# Shaping a minibinder for a Fulvivirga DUF2383 protein

The target is a DUF2383 domain-containing protein from Fulvivirga.

Target sequence: MDTKVSSEVKEIFEVLNERIRGYEKAAEHVRSTEYRSLFEKHMRESRNFENELRPYSEKAPEEAGTRIQGDTWRYWMGLKGALSSDKDESMLEACIRGEKAAIDKYEHVLEDDDLPTDLRTVLRRQLAEIRTSHDNLERLEDLE

Starting binder sequence: MSDNELTRRFLPFMEKDPDATPEFVELLRKKYAGTITDAESKRAVKLLDEEVPMALIEKFINQ

Backbone model:
Amino acid sequence: MDTKVSSEVKEIFEVLNERIRGYEKAAEHVRSTEYRSLFEKHMRESRNFENELRPYSEKAPEEAGTRIQGDTWRYWMGLKGALSSDKDESMLEACIRGEKAAIDKYEHVLEDDDLPTDLRTVLRRQLAEIRTSHDNLERLEDLE
Amino acid sequence: MSDNELTRRFLPFMEKDPDATPEFVELLRKKYAGTITDAESKRAVKLLDEEVPMALIEKFINQ
């Protein structure tokens, strides 16, 4: 297994783990059942993405952790939710920022010209799906 | 952890931080006391976004 590729996939696992935990926290705060269902869907999406990437990393996603110590992003979202008078709007805003962070990581990894072709194809598809999620959240935020 | 419990733990951390924005600390006090208005909540969220970097949250978690 290529050590550089395995490390880059571990970085993707870290951002996907953060995405899962962020959506979990957002789902706890929102009052809209439609937003809660959407956030839970994105959690499942992230877990499916991790499963597709398991063959490319020596570490499982459960072992990868997150990029910044523990759940810093999740705690920040918790504080934002605790302080917000409009929890649905605030959680959409936070999720949009989280989606941008995931997009940035995928784009950075995809700059590696030495990725196996099959891995590059999977990452490009996953990135496109995250971009769609990001655009949908921005549309919902604009309607708030 | 509940929203009130999280706010309760964060307040003394911010009160001890010499660089903390005094307005933000006061809004946290109002939130914990249950006296915060909707306008003040919006202001607190704005200050959270602008004045509380992720590094500070990381420090809070690791205390």

All structures and binding effects here are computational predictions, and none comes from an experiment.

## The target's surface from W76 to S85

The first step makes two changes to the binder, L48→Y in helix 3 and M54→L in helix 4. L48 lies against the target's W76, L79 and K80, and M54 against its T72, W73 and W76. Is this variant predicted to retain less affinity than the starting design?

No, it holds more, and becomes the current lead. Y48 keeps the old contacts, reaches L83 and hydrogen-bonds to the backbone of W76, while L54 keeps the methionine's partners. Tyrosine plausibly suits a greasy patch with an available backbone group, though neither change can be credited separately.

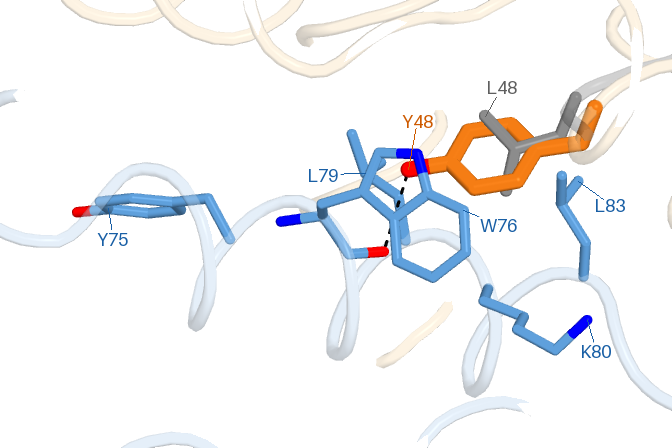
L48→Y beside the target's Y75, W76, L79, K80 and L83, with the old side chain gray, the new one orange and target residues blue. Each close-up shows one of several predicted models, with close polar atoms joined by dashes; the text goes by what most predictions agree on, which may be fewer bonds.

In helix 2, the binder's K31 touches the target's L83 and hydrogen-bonds to the A82 backbone. In helix 3, D38 rests on the target's S85. Do K31→W and D38→T together make the modelled binder stickier?

No, it is about equally sticky, so the lead stands. W31 preserves the hydrogen bond and lies over A82 and L83, while T38 only grazes S85. The large ring may simply repeat the lysine's job.

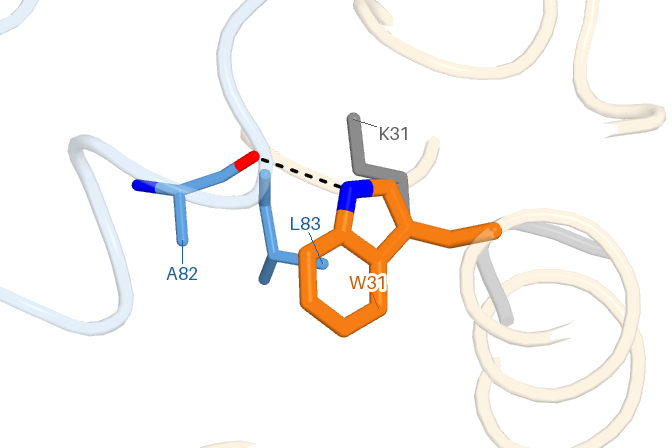
K31→W next to the target's A82 and L83.

What is the predicted effect of D38→E alone, which lengthens the acid resting on the target's S85?

Neutral, and the change is not kept. E38 hardly reaches S85, which suggests that this contact contributes little.

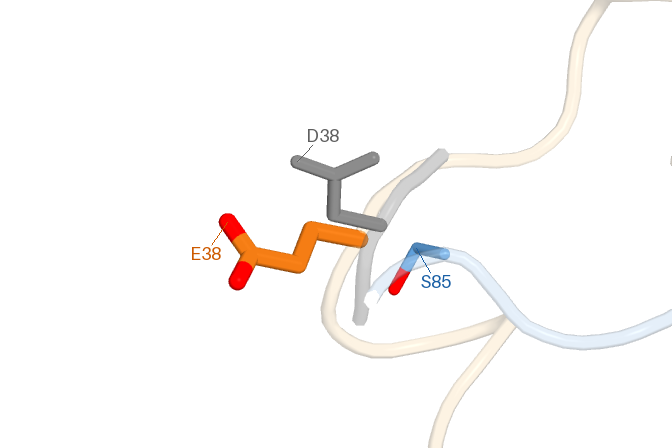
D38→E next to the target's S85.

The binder's L28, in helix 2, leans on the target's L83. Would L28→K be worth keeping?

No, predicted binding declines. K28 still touches L83, but a flexible, charged chain is probably a poorer partner for it than leucine.

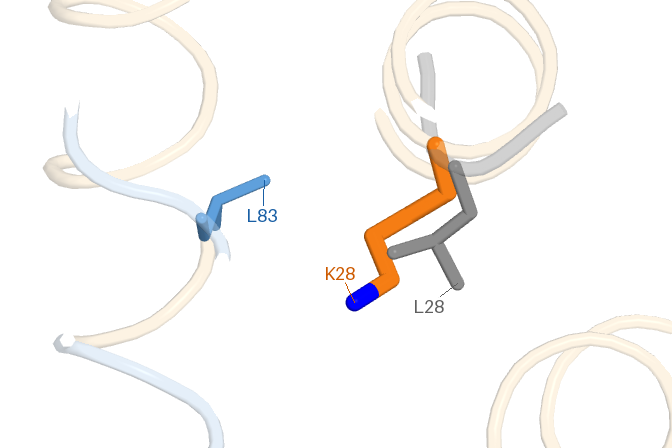
L28→K next to the target's L83.

The binder's F24, in helix 2, also touches L83. Its D49, in helix 3, forms a salt bridge with the target's K80 while sitting near the like-charged E93. How do F24→L and D49→T change predicted affinity?

They probably lower it. L24 has no lasting contact with the target. T49 touches W76 and hydrogen-bonds to K80 and, through its backbone, to R97, but the salt bridge is gone. Either change could be responsible.

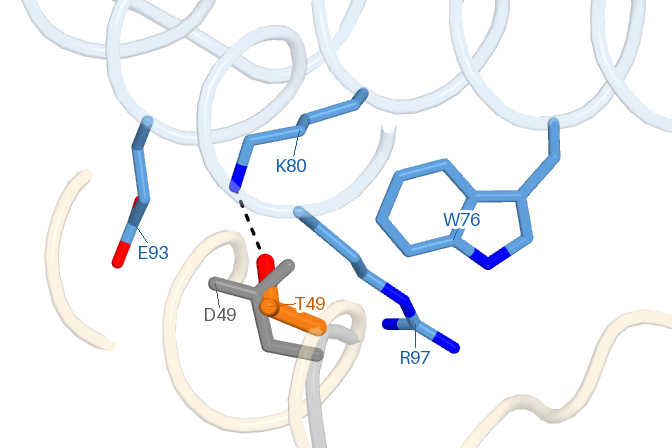
D49→T among the target's W76, K80, E93 and R97.

D49→M alone puts a long nonpolar chain in place of the acid paired with the target's K80. Is this variant expected to retain less affinity than the current lead?

Yes, it retains less. M49 settles against W76 and K80, but that contact, even with the repulsion from E93 removed, apparently cannot replace the charge pair.

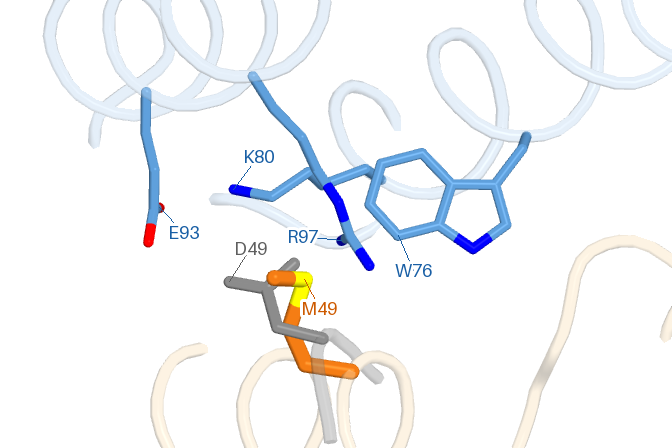
D49→M among the target's W76, K80, E93 and R97.

## Helix 4 and the neighboring helices

In helix 4, the binder's E58 touches and hydrogen-bonds to Q69, a loop residue of the target. Does E58→L make the binder stickier in the model?

Yes, stickier, and this is the new lead. L58 rests against the target's I68. Covering a nonpolar side chain may be worth more than a hydrogen bond that water could supply just as well.

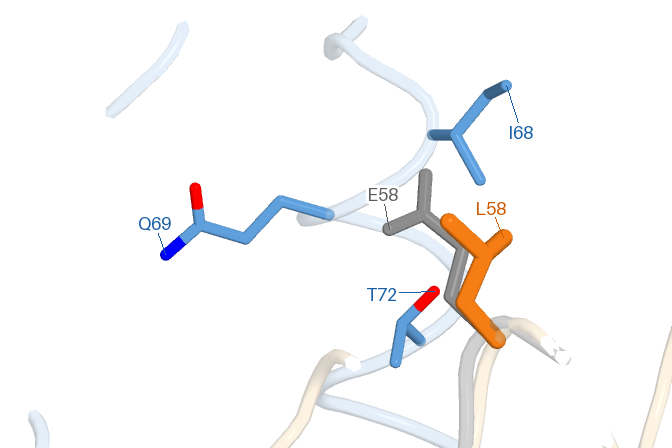
E58→L near the target's I68, Q69 and T72.

Back in helix 2, L28→I swaps the leucine touching the target's L83 for its isomer. What is the computed effect on binding?

Strongly negative. I28 only brushes L83, and the binder's D3 loses a salt bridge to the target's K25. Isoleucine branches closer to the backbone and does more harm than lysine did, so reach and shape seem to matter beyond greasiness.

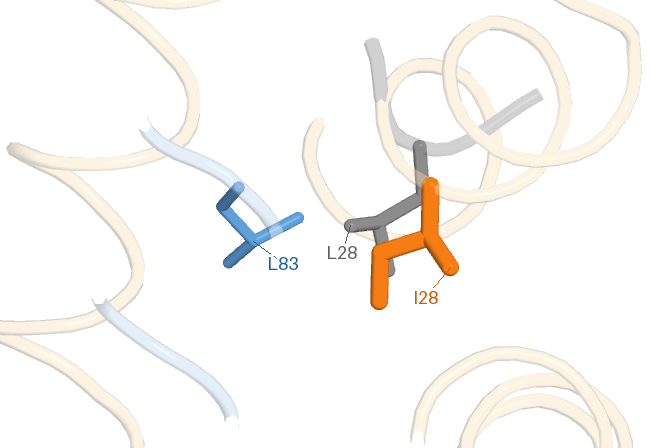
L28→I next to the target's L83.

The next step pairs D49→E, at the salt bridge to the target's K80, with L54→M, which restores the original residue against its T72, W73 and W76. Would these be worth keeping?

No, modelled binding declines. E49 keeps the salt bridge, still sits near E93 and adds W76, while M54 adds I68. These contacts do not explain the drop, and the two changes cannot be separated.

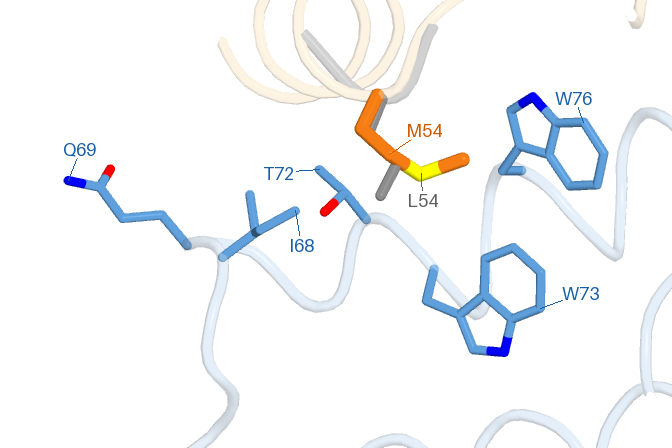
L54→M among the target's I68, Q69, T72, W73 and W76.

The binder's I57, in helix 4, nestles against the target's T72 and W76. How does I57→H change predicted affinity?

It probably lowers it a great deal. The model no longer places the binder reliably, so there are no new contacts to read. A flat, polar ring may fit badly in this largely nonpolar spot.

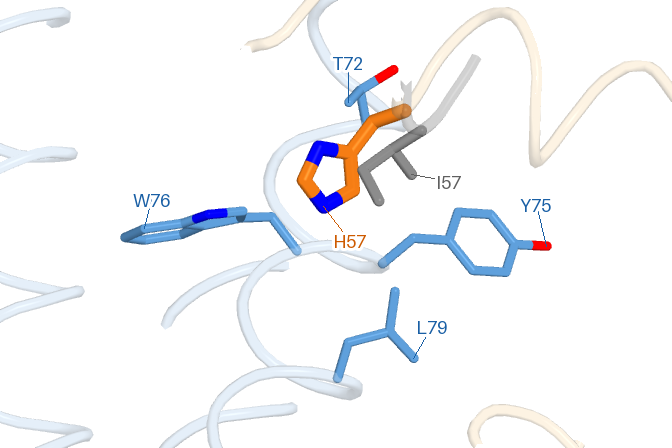
I57→H near the target's T72, Y75, W76 and L79.

Now D38→E, where the aspartate just skims the target's S85, comes with I61→L, where the helix 4 isoleucine touches its Y75. Is this variant predicted to retain less affinity than the current lead?

Yes, far less, and its position on the target becomes uncertain. D38→E was neutral in an earlier lead, so suspicion falls on I61→L, perhaps through its different branching. That change is never tried alone, however.

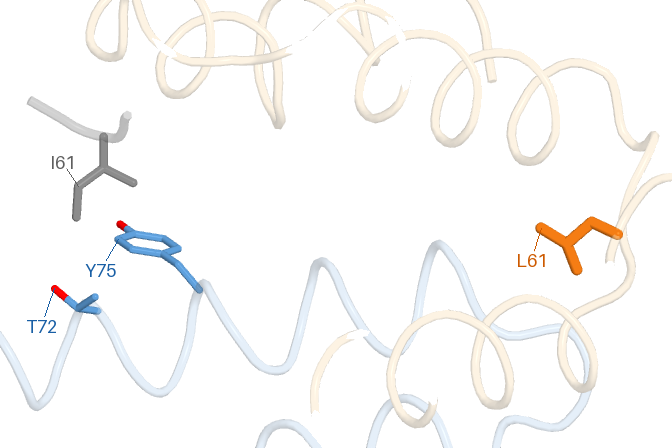
I61→L near the target's T72 and Y75, with the variant overlaid on the current lead's pose.

D49→A trims the binder's partner for the target's K80 down to a methyl group. Does that make the modelled binder stickier?

No, less sticky. A49 touches only W76. As with methionine, escaping the repulsion from E93 does not seem to repay the lost salt bridge.

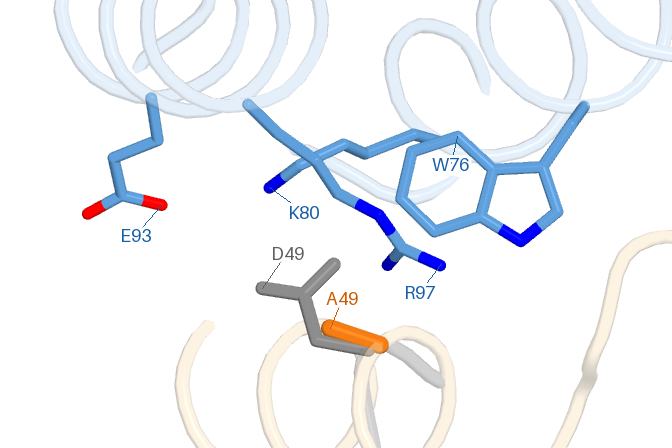
D49→A among the target's W76, K80, E93 and R97.

## Along helices 3 and 4

The binder's A44, in helix 3, makes no consistent contact with the target in the current lead. What is the predicted effect of A44→M?

Positive, and the variant takes over as lead. M44 reaches the target's L83, probably filling space that alanine left open. Nearby, the binder's K31 gains a hydrogen bond to the L83 backbone and its S41 gains one to S85, although its V45 loses contact with K80 and L83.

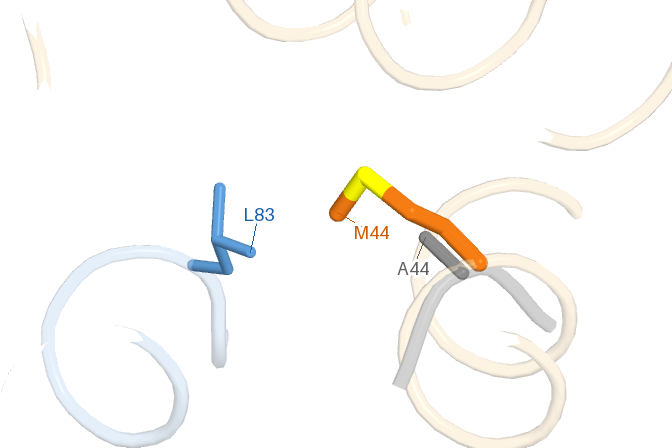
A44→M next to the target's L83.

In this lead, the binder's L54 sits against the target's I68, W73 and W76. Would L54→F be worth keeping?

No, predicted binding declines sharply. F54 touches the same residues, so the contacts alone offer little explanation. A rigid ring may be too bulky beside the tryptophans.

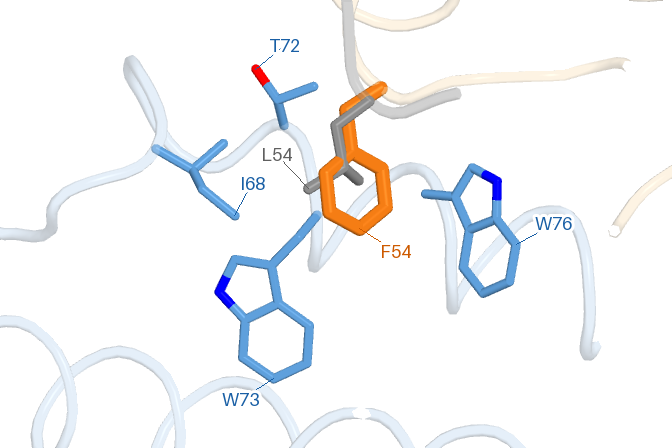
L54→F among the target's I68, T72, W73 and W76.

The binder's V45, in helix 3, touches the target's S84. How does V45→R change computed affinity?

It probably lowers it substantially. R45 forms salt bridges with the target's E89 and E93 and lies along S90, which looks favorable and leaves the result unexplained. Exposed charge pairs may not cover the cost of accommodating so long a chain.

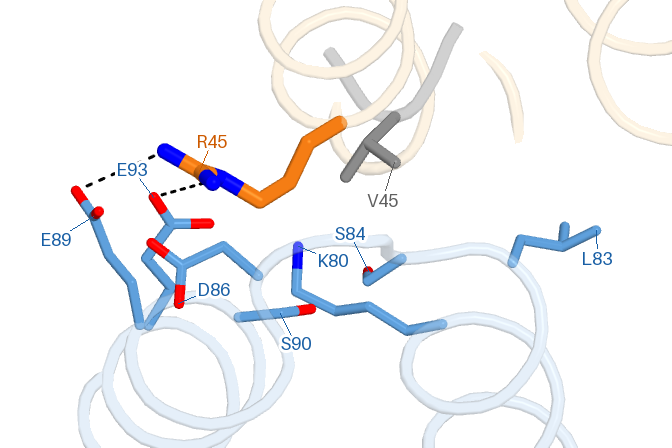
V45→R near the target's K80, L83, S84, E89, S90 and E93.

## Helix 1 and its partners at the interface

In helix 1, the binder's D3 forms a salt bridge with the target's K25, hydrogen-bonds to H29 and touches G78, with the like-charged E28 close by. In helix 4, L58 now lies against the target's Q69 and T72. Are D3→P and L58→Q expected to leave less affinity than the current lead has?

Yes, much less. P3 merely grazes K25, and Q58 scarcely meets Q69 and T72. Proline cannot supply the aspartate's polar bonds and glutamine gives up a nonpolar contact, so both changes may contribute.

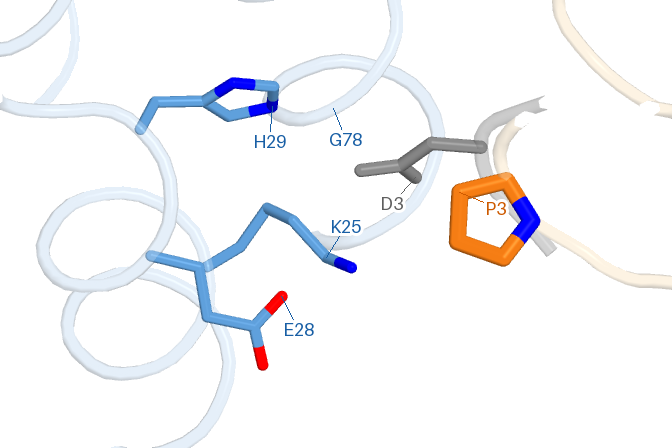
D3→P near the target's K25, E28, H29 and G78.

The binder's L6, also in helix 1, rests on the target's Y75 and L79. Does L6→F make the binder stickier in the model?

No, less sticky. F6 keeps both partners, but the nearby D3 loses its hydrogen bond to H29 and its close fit against K25 and G78. The larger ring may nudge the start of the helix out of place.

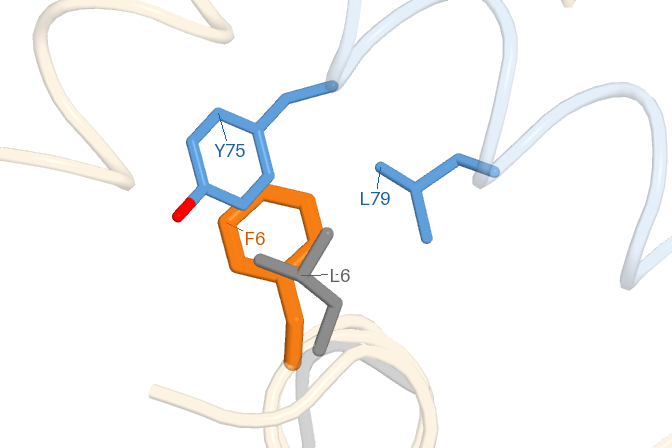
L6→F beside the target's Y75 and L79.

What is the predicted effect of I61→R, which replaces the helix 4 isoleucine touching the target's Y75?

Negative. R61 still meets Y75, reaches the target's D71 and hydrogen-bonds to T72, so the contacts give no clear reason. Together with the leucine variant, this hints that isoleucine's particular shape suits the site.

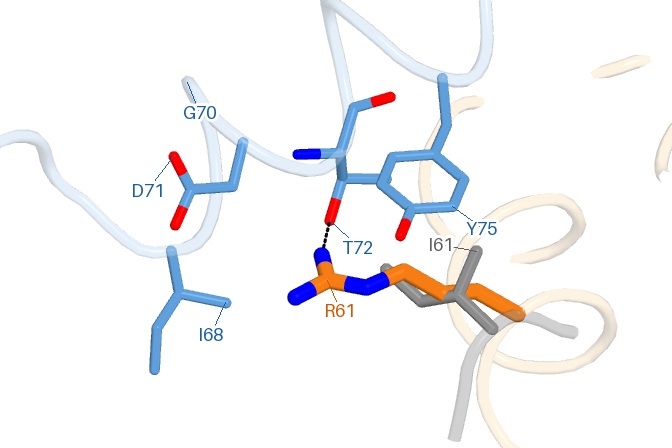
I61→R near the target's I68, G70, D71, T72 and Y75.

The binder's F10, in helix 1, covers the target's L79 and L83, while K31 touches L83 and hydrogen-bonds to its backbone. Would F10→R with K31→L be worth keeping?

No, predicted binding falls steeply, and no trustworthy placement emerges. Arginine would bring a charge to a greasy patch, and leucine lacks the side-chain hydrogen-bond donor that both lysine and tryptophan offer at position 31. Either could be the cause.

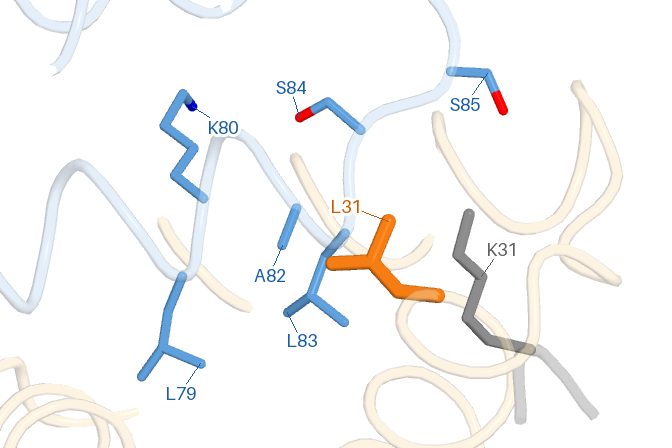
K31→L near the target's L79, K80, A82, L83, S84 and S85, with the variant overlaid on the current lead's pose.

## The whole interface

The best design carries A44→M, L48→Y, M54→L and E58→L. It is predicted to bind far better than the starting design, and its interface is modelled with confidence.

Final binder sequence: MSDNELTRRFLPFMEKDPDATPEFVELLRKKYAGTITDAESKRMVKLYDEEVPLALILKFINQ

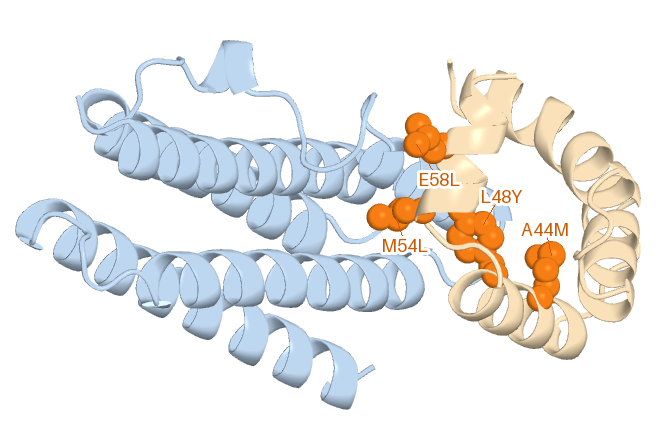
The final complex, with the target pale blue, the binder pale orange and side chains that differ from the start shown as orange spheres.

The predictions favor close-fitting nonpolar cover for the target's Y75, W76, L79 and L83. On the binder, that means L6, F10, L28 and M44 around L79 and L83, with Y48 adding a hydrogen bond to the W76 backbone. Along helix 4, they favor the aliphatic L54, I57, L58 and I61 against the target's stretch from I68 to W76.

The favored polar contacts are specific. The binder's D49 pairs with the target's K80 and its D3 with K25 and H29, while position 31 seems to suit a side chain that can donate a hydrogen bond to the target's backbone. Position 38 appears tolerant.

The predictions argue against phenylalanine at binder positions 6 and 54, histidine at 57, arginine at 45 and 61, and losing the acid at 49. They also discourage treating leucine and isoleucine as interchangeable, most clearly at 28. On this surface, fit appears to count for more than extra bulk or additional salt bridges.